# Nanobody variants against a RelE/ParE family toxin

The target was a type II toxin-antitoxin system RelE/ParE family toxin from Xanthomonadaceae.

Target sequence: MKPARWRPLALRDVDEAAAWYGAEGGLALELAFTKALESAVTTLMRNPAAGSSRHAVVLKLPQIRVWPLKRFPYLLFYNERATDIVIWRVLHMQRDIPAWMSAHP

Starting nanobody (VHH), numbered sequentially along the chain: QLQLVESGGGLVQPGGSLRLSCEASGSTFSSNNMAWYRQAPGKQRELVAWIFTDGGTVYADSVKGRFTISRDNAKNTVYLQMNSLRPEDTAIYYCAAWDPYATDLAAHWGKGTPVTVSS

Here is the predicted structure of the unmutated complex.
């Protein structure tokens, strides 16, 4: 099992997403989001190769893998290193990624 | 465009039960997360129950064990079964829908159905 390391922008992504769900549905919905995220990270810590690499070429980030959160429309972007995994971003798959994809064809 | 119409509200005694219904109209309803919210006078609107497209549910702590959200995709309808009602449950209840793939953050809201719990 490889520990997860979080890049600052990924932590900001999570703070923003959690705050949005908290504003829309209170603590109950906010906790549901953070638990879905925690479950995804735990899965990747156990199996770092589980995520899709299909976005690597388009994003020009050859080490990047992508893993979807259960029930929430967010994708977790990460890479595997020798002793850990690095979480790069946690982005909404329709709101955040189409603009990013357009900027990096 | 998704439209939501709530029904089933009314006056009920403490300890009683009500079943709220929310009928959705629109050609792509099955892809939405559905929820019930409530707003009491002088209070902020709060989540009561949320149901994901796969049937998973989230409840506010104040209603766990008493309220059950469910959906019937064949009828484009979401239900809220409210048991063991308390005066504190008095509010206007709103049905809401979120398209998880929409680029805006706006939900679709019904007009609300009032529920009064009193002797």
């Amino acid at each position: 099992m490889k520990p997860a390391r979080w890049r600052p922008l990924a932590l900001r992504d999570v703070d923003e997403a959690a705050a949005w769900y908290g504003a829309e549905g209170g603590l109950a919905l906010e906790l549901a989001f953070t638990k879905a995220l925690e479950s995804a990270v735990t899965t990747l810590m156990r199996n770092p190769a589980a995520g899709s690499s299909r976005h690597a070429v388009v994003l020009k980030l050859p080490q990047i893998r992508v893993w979807p959160l259960k029930r929430f429309p967010y994708l977790l972007f990460y890479n595997e290193r020798a002793t850990d995994i690095v979480i790069w971003r946690v982005l909404h798959m329709q709101r955040d990624i189409p603009a990013w994809m357009s900027a990096h064809p | 465009q998704l439209q939501l119409v709530e029904s089933g509200g009314g006056l009920v005694q403490p300890g009683g039960s009500l079943r709220l219904s929310c009928e959705a109209s629109g050609s792509t309803f099955s892809s939405n997360n559905m929820a019930w919210y409530r707003q009491a006078p002088g209070k902020q609107r709060e989540l009561v129950a949320w149901i994901f497209t796969d049937g998973g549910t989230v409840y506010a702590d104040s209603v766990k064990g008493r309220f059950t959200i469910s959906r019937d995709n064949a009828k484009n309808t979401v239900y809220l079964q409210m048991n063991s009602l308390r005066p504190e449950d008095t509010a206007i209840y709103y049905c809401a829908a979120w398209d998880p793939y929409a680029t805006d953050l706006a939900a679709h809201w019904g007009k609300g159905t009032p529920v009064t719990v009193s002797s």

All complexes described here were modeled, and the outcomes drawn from them are predictions rather than measurements.

## Phenylalanine 52 to proline and glycine 56 to asparagine

The first variant changed phenylalanine 52 to proline and glycine 56 to asparagine in the binder's CDR2. In the starting design, the initial parent, Phe52 rested against target Arg71 and Phe72, while Gly56 grazed Arg71.

The variant ranked worse and was set aside. It could not be placed reliably on the target. Proline removes the aromatic ring and constrains the backbone, a plausible cost, although the effects of the two swaps could not be separated.

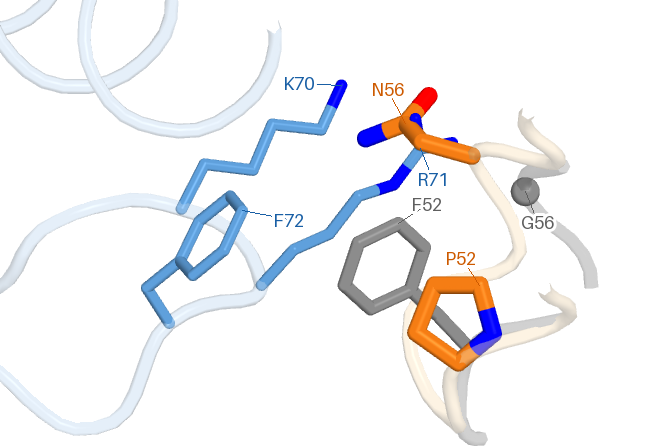
Phenylalanine 52 to proline and glycine 56 to asparagine, overlaid on the parent's pose, with old side chains in gray, new ones in orange and target Lys70, Arg71 and Phe72 in blue. Here and below, any dashes link polar atoms that lie close in one sampled model; a bond that most other predictions lack is treated as absent in the text.

## Threonine 103 to tyrosine

In CDR3, threonine 103, which lay against target Gln94, was changed to tyrosine.

The swap was predicted to be neutral, and the parent was retained. Tyr103 contacted target Arg95 instead of Gln94, suggesting that the position had room for a ring but merely traded one contact for another.

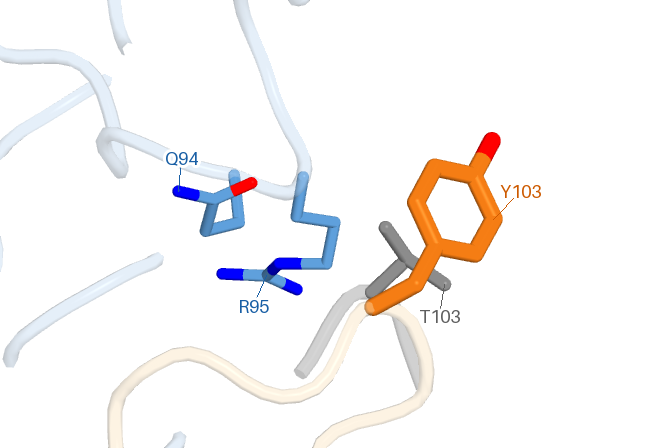
Threonine 103 to tyrosine, beside target Gln94 and Arg95.

## Tyrosine 101 to serine

This variant changed tyrosine 101 to serine, at a CDR3 position that leaned on target Met93 and Gln94.

Predicted affinity decreased, so tyrosine stayed. No dependable binding arrangement emerged. Serine was probably too small and polar to cover the target's methionine and the adjoining surface.

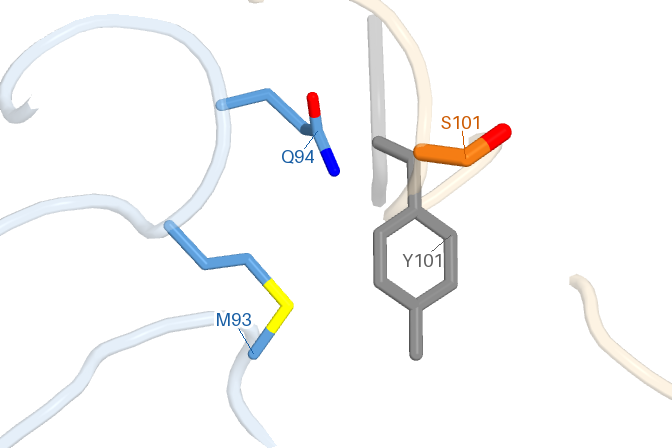
Tyrosine 101 to serine, with target Met93 and Gln94.

## Phenylalanine 52 to tyrosine

Changing phenylalanine 52 to tyrosine added a hydroxyl to the binder ring that met target Arg71 and Phe72.

The variant underperformed in silico and was dropped. Its placement was uncertain, but the hydroxyl may have been hard to accommodate, since partly burying a polar group is costly without a hydrogen-bond partner.

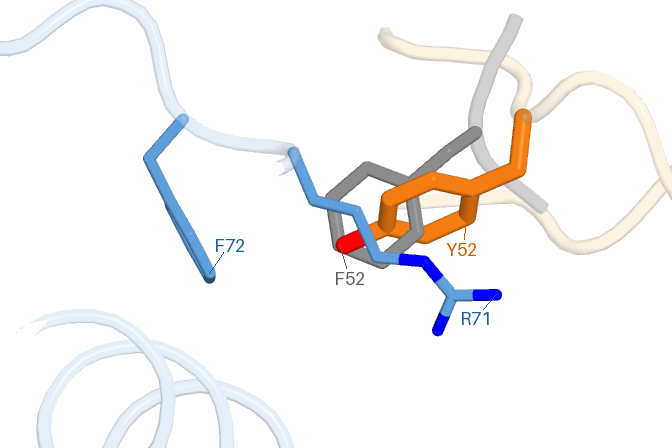
Phenylalanine 52 to tyrosine, with target Arg71 and Phe72.

## Threonine 103 to aspartate

The binder's threonine 103, in contact with target Gln94, was changed to aspartate.

This swap was predicted to be deleterious and was not kept. The model gave no trustworthy contacts to explain why. An acid might seem suited to the nearby target Arg95, but proximity to an opposite charge does not ensure a salt bridge.

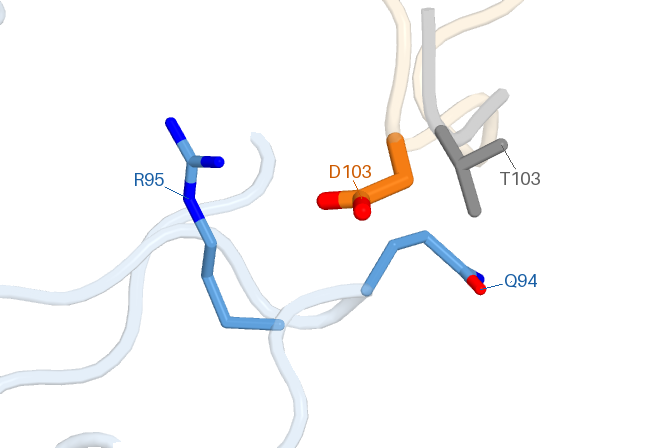
Threonine 103 to aspartate, near target Gln94 and Arg95.

## Phenylalanine 52 to leucine

Phenylalanine 52 to leucine put an aliphatic side chain in place of the CDR2 ring adjoining target Arg71 and Phe72.

The variant was expected to be a weaker binder, and the parent stood. Its orientation on the target was unresolved. Hydrophobicity alone appeared insufficient here, perhaps because a flat aromatic face fits against arginine and phenylalanine better than a branched chain does.

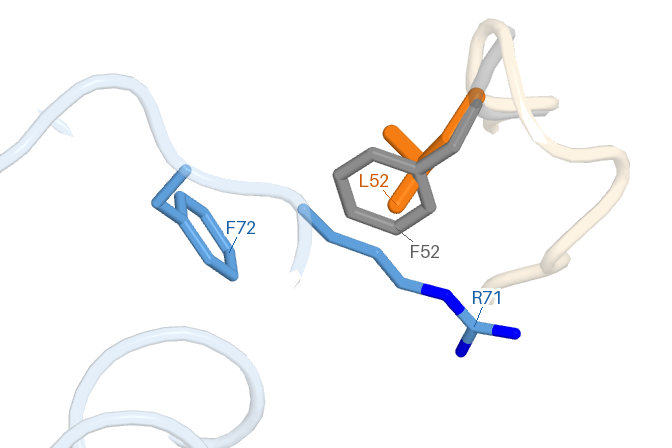
Phenylalanine 52 to leucine, superimposed on the parent's pose beside target Arg71 and Phe72.

## Valine 58 to phenylalanine

Valine 58 of CDR2, which touched Ala28 in a target helix, was changed to phenylalanine.

The variant ranked worse, leaving valine in place. No well-defined complex was obtained. The ring was plausibly too bulky for a position where a short side chain already reached the helix.

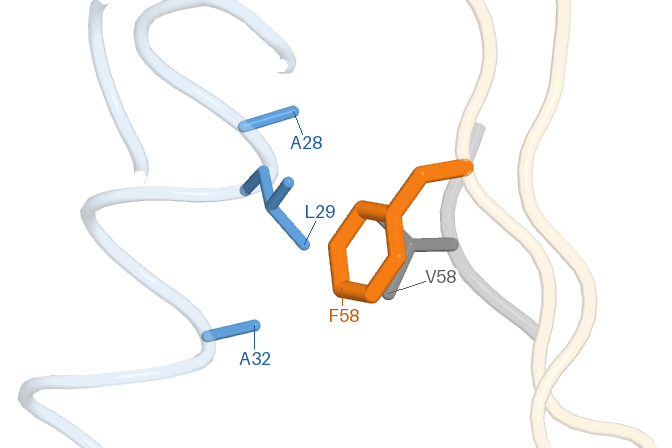
Valine 58 to phenylalanine, with target Ala28, Leu29 and Ala32.

## Glycine 56 to lysine and proline 100 to tyrosine

Glycine 56 to lysine in CDR2 was combined with proline 100 to tyrosine in CDR3. Gly56 had only brushed target Arg71, whereas Pro100 sat against target Pro73 and made a backbone hydrogen bond to target His92.

Predicted affinity decreased, and neither swap was retained. The binding mode was unclear. Lysine may have been repelled by target Arg71, or losing proline may have loosened CDR3, but neither swap was tested alone.

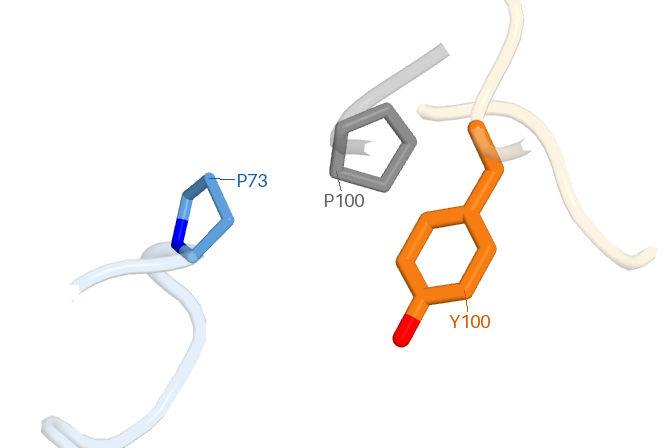
Proline 100 to tyrosine, overlaid on the parent's pose next to target Pro73.

## Aspartate 54 to alanine and leucine 105 to valine

This variant paired aspartate 54 to alanine with leucine 105 to valine. In CDR2, Asp54 lay against target Arg71 and formed a salt bridge with it. In CDR3, Leu105 contacted target Trp20 and Arg95.

The pair underperformed in silico and was discarded. The variant could not be positioned with confidence. Loss of the salt bridge, the shorter reach of valine, or both could have been responsible.

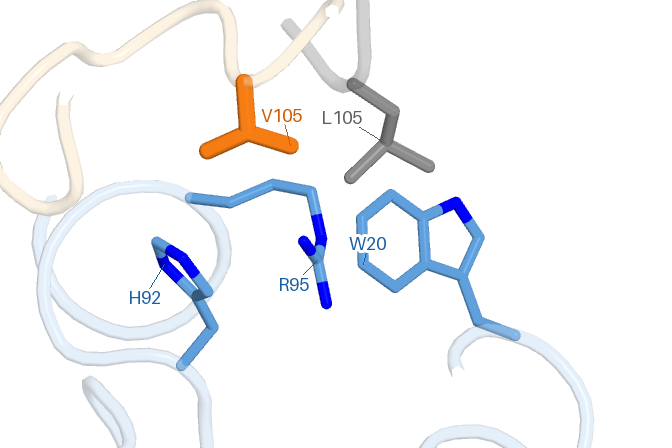
Leucine 105 to valine, laid over the parent's pose with target Trp20, His92 and Arg95.

## Tyrosine 101 to methionine

Tyrosine 101 to methionine replaced the CDR3 ring that covered target Met93 and Gln94.

Predicted affinity increased, and this variant became the parent. Met101 kept both partners, while framework Tyr37 lost its packing against target Glu24. Taken with the serine result, this suggested that position 101 needed a sizable nonpolar surface but not a ring, and that flexible methionine fitted the site more closely.

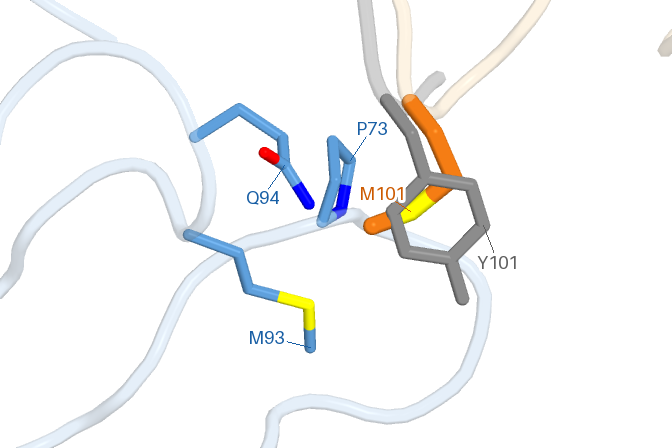
Tyrosine 101 to methionine, with target Pro73, Met93 and Gln94.

## Phenylalanine 52 to glutamate

In the Met101 parent, phenylalanine 52, still against target Arg71 and Phe72, was changed to glutamate.

The variant ranked far worse and was rejected. No credible bound arrangement was found. Although glutamate could in principle pair with target Arg71, binder Asp54 already did so, and another acid probably could not compensate for the lost aromatic packing.

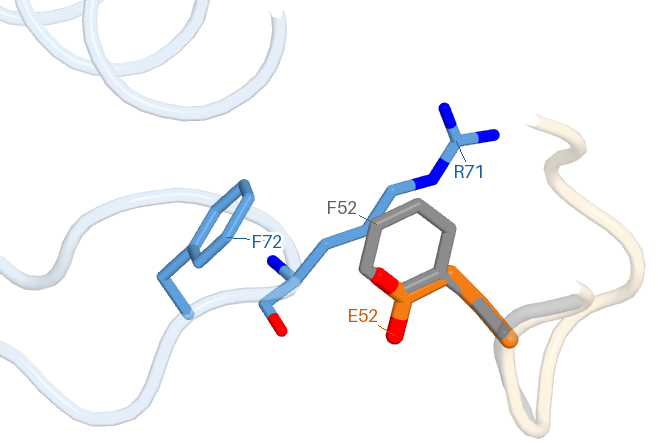
Phenylalanine 52 to glutamate, superimposed on the parent's pose with target Arg71 and Phe72.

## Threonine 103 to serine

Threonine 103 to serine removed a methyl group from the binder residue adjoining target Gln94.

Predicted affinity was essentially unchanged, and the parent kept threonine. Ser103 maintained the contact with Gln94, implying that the methyl group contributed little.

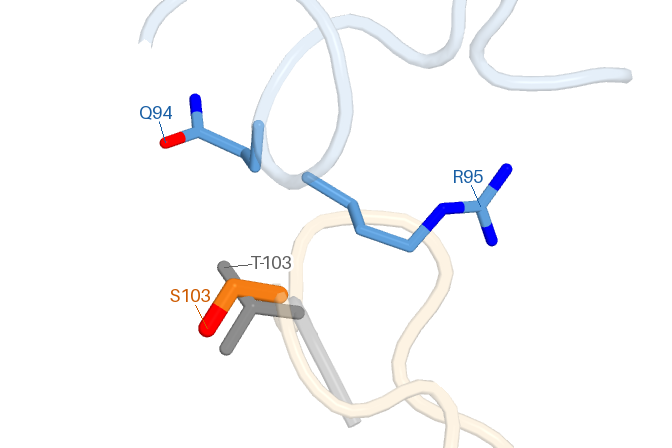
Threonine 103 to serine, beside target Gln94 and Arg95.

## Leucine 105 to arginine

Leucine 105 of CDR3, which in this parent rested on target Trp20 and His92, was changed to arginine.

The variant was expected to be a much stronger binder and became the parent, carrying both Met101 and Arg105. The arginine lay along target Trp20 and Arg95 and formed a hydrogen bond to target Tyr74. Its long chain probably preserved leucine's packing while its tip reached a polar partner, apparently outweighing any repulsion from the nearby positive charge of Arg95.

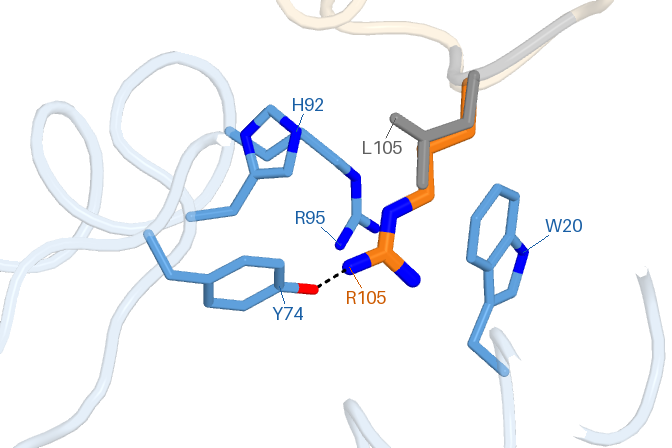
Leucine 105 to arginine, among target Trp20, Tyr74, His92 and Arg95.

## Threonine 103 to arginine and alanine 107 to glycine

Threonine 103 to arginine and alanine 107 to glycine were made together in CDR3. In the parent, Thr103 touched target Gln94 and made a backbone hydrogen bond to target Arg95, while Ala107 had no persistent target contact.

The combination ranked about level with the parent and was not adopted. Arg103 still met Gln94 but lacked the hydrogen bond, and Gly107 found no stable partner. The swaps may each have been neutral or may have offset one another.

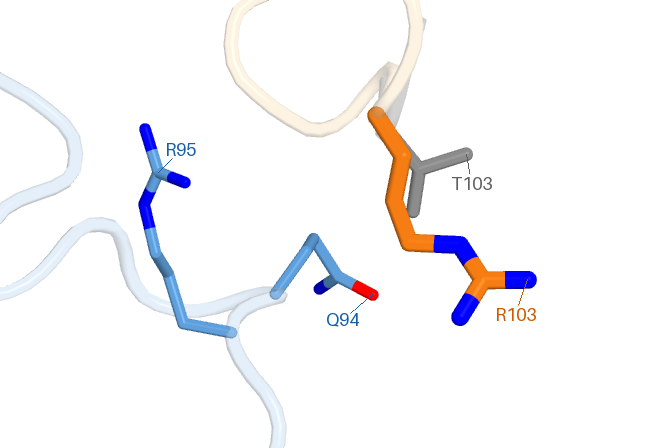
Threonine 103 to arginine, with target Gln94 and Arg95.

## Alanine 106 to proline

Alanine 106, a CDR3 residue without a consistent target contact, was changed to proline.

The swap was predicted to be deleterious, so alanine remained. Pro106 did not engage the target either, but binder Thr103 lost its packing against target Gln94, as did binder Arg105 against target Arg95. Proline probably acted through the backbone, shifting the neighboring residues.

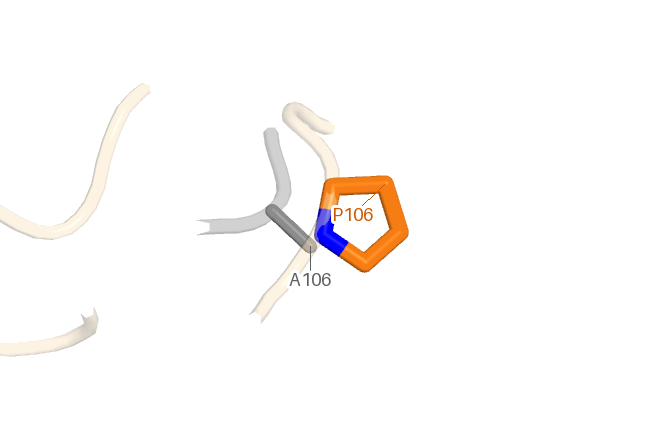
Alanine 106 to proline, with no target residue near enough to be drawn.

## Phenylalanine 52 to tyrosine and methionine 101 to asparagine

This variant combined phenylalanine 52 to tyrosine with methionine 101 to asparagine. Binder Phe52 had contacted target Arg71 and Phe72, and binder Met101 had covered target Met93 and Gln94.

Predicted affinity decreased sharply, and the parent was kept. Tyr52 retained the ring's partners and framework Tyr37 regained its packing against target Glu24, but Asn101 reached only Gln94. Losing the nonpolar contact with Met93 was a likely cost. However, Tyr52 alone had ranked worse in an earlier parent, so both swaps may have contributed.

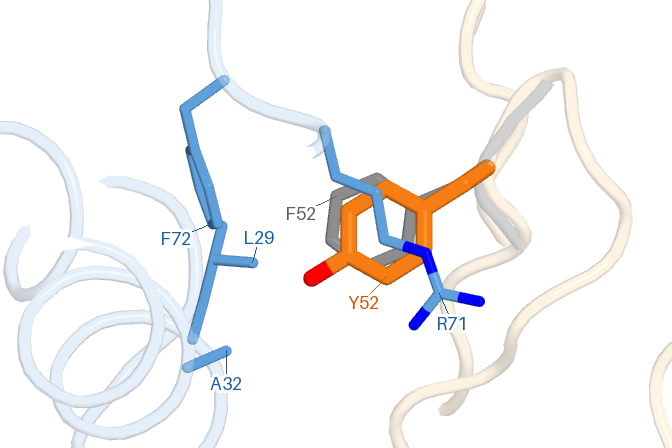
Phenylalanine 52 to tyrosine, with target Leu29, Ala32, Arg71 and Phe72.

## Tyrosine 59 to isoleucine and tryptophan 98 to asparagine

Tyrosine 59 to isoleucine in CDR2 accompanied tryptophan 98 to asparagine in CDR3. Tyr59 had only skimmed target Ala28, whereas Trp98 pressed against target Trp20 and Glu24.

The variant greatly underperformed in silico and was not carried forward. Ile59 remained marginal, Asn98 scarcely reached Trp20, and binder Arg105 shifted its packing from target Arg95 to His92. Removal of the broad indole surface seemed the likelier cause, though no variant isolated it.

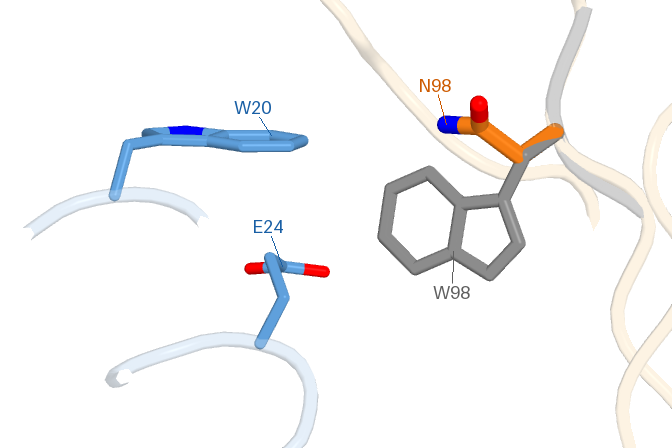
Tryptophan 98 to asparagine, with target Trp20 and Glu24.

## Threonine 103 to arginine and alanine 107 to proline

Threonine 103 to arginine was paired with alanine 107 to proline. The parent's Thr103 contacted target Gln94 and made a backbone hydrogen bond to target Arg95, and its Ala107 had no lasting contact with the target.

The variant outperformed the parent in silico, and both swaps were kept. Arg103 lay against Gln94 and hydrogen-bonded to its backbone, while the bond to Arg95 was lost. Pro107 had no regular target partner. Because Arg103 with Gly107 had been neutral, the difference pointed to proline, which may have stiffened CDR3 in a favorable shape. Whether proline would have helped without Arg103 was not tested.

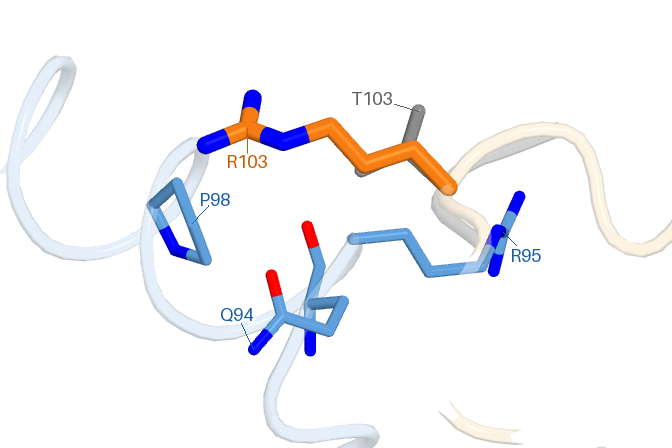
Threonine 103 to arginine, with target Gln94, Arg95 and Pro98.

## Final design and predicted preferences of the target

The best design carried tyrosine 101 to methionine, threonine 103 to arginine, leucine 105 to arginine and alanine 107 to proline, all in CDR3. It ranked far better than the starting nanobody, and its interface was predicted with moderate confidence.

Final sequence: QLQLVESGGGLVQPGGSLRLSCEASGSTFSSNNMAWYRQAPGKQRELVAWIFTDGGTVYADSVKGRFTISRDNAKNTVYLQMNSLRPEDTAIYYCAAWDPMARDRAPHWGKGTPVTVSS

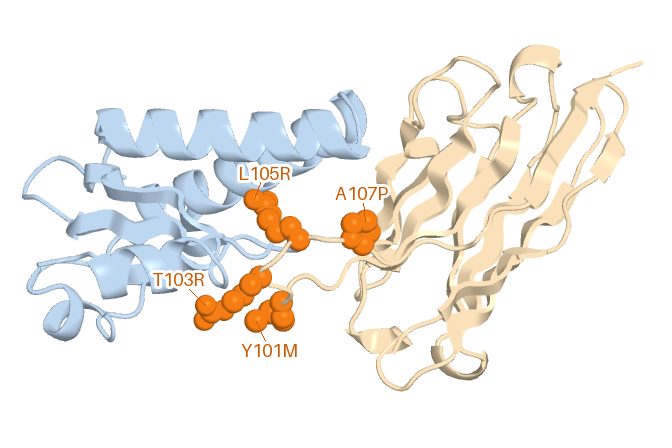
The whole final complex, with the target in pale blue, the binder in pale orange and side chains that differ from the start as orange spheres.

The predictions favored a binder that covered the target's helical surface from Trp20 to Leu29 while engaging the loops around Arg71 and Gln94. On the helical surface, binder Tyr37 hydrogen-bonded to the backbone of target Glu24, and binder Leu47 and Trp50 met target Gly25 and Leu29, respectively, although these three positions were never varied. A compact valine was preferred to phenylalanine at binder position 58, and the large ring of Trp98 appeared to suit target Trp20 and Glu24. At target Arg71 and Phe72, binder Phe52 ranked above every replacement tried, with binder Asp54 supplying a salt bridge beside it.

In CDR3, the predictions favored keeping Pro100 against target Pro73, a flexible nonpolar chain at position 101 against target Met93, and especially arginine at 105, which spanned target Trp20 and reached Tyr74. Position 103 tolerated both small and large side chains, and ranked best as arginine accompanied by Pro107. The predictions argued against small polar residues at 101, acids at 52 or 103 despite the neighboring target arginines, and proline at 106. Paired swaps also cautioned, less conclusively, against giving up the binder's Asp54, Trp98 or Pro100.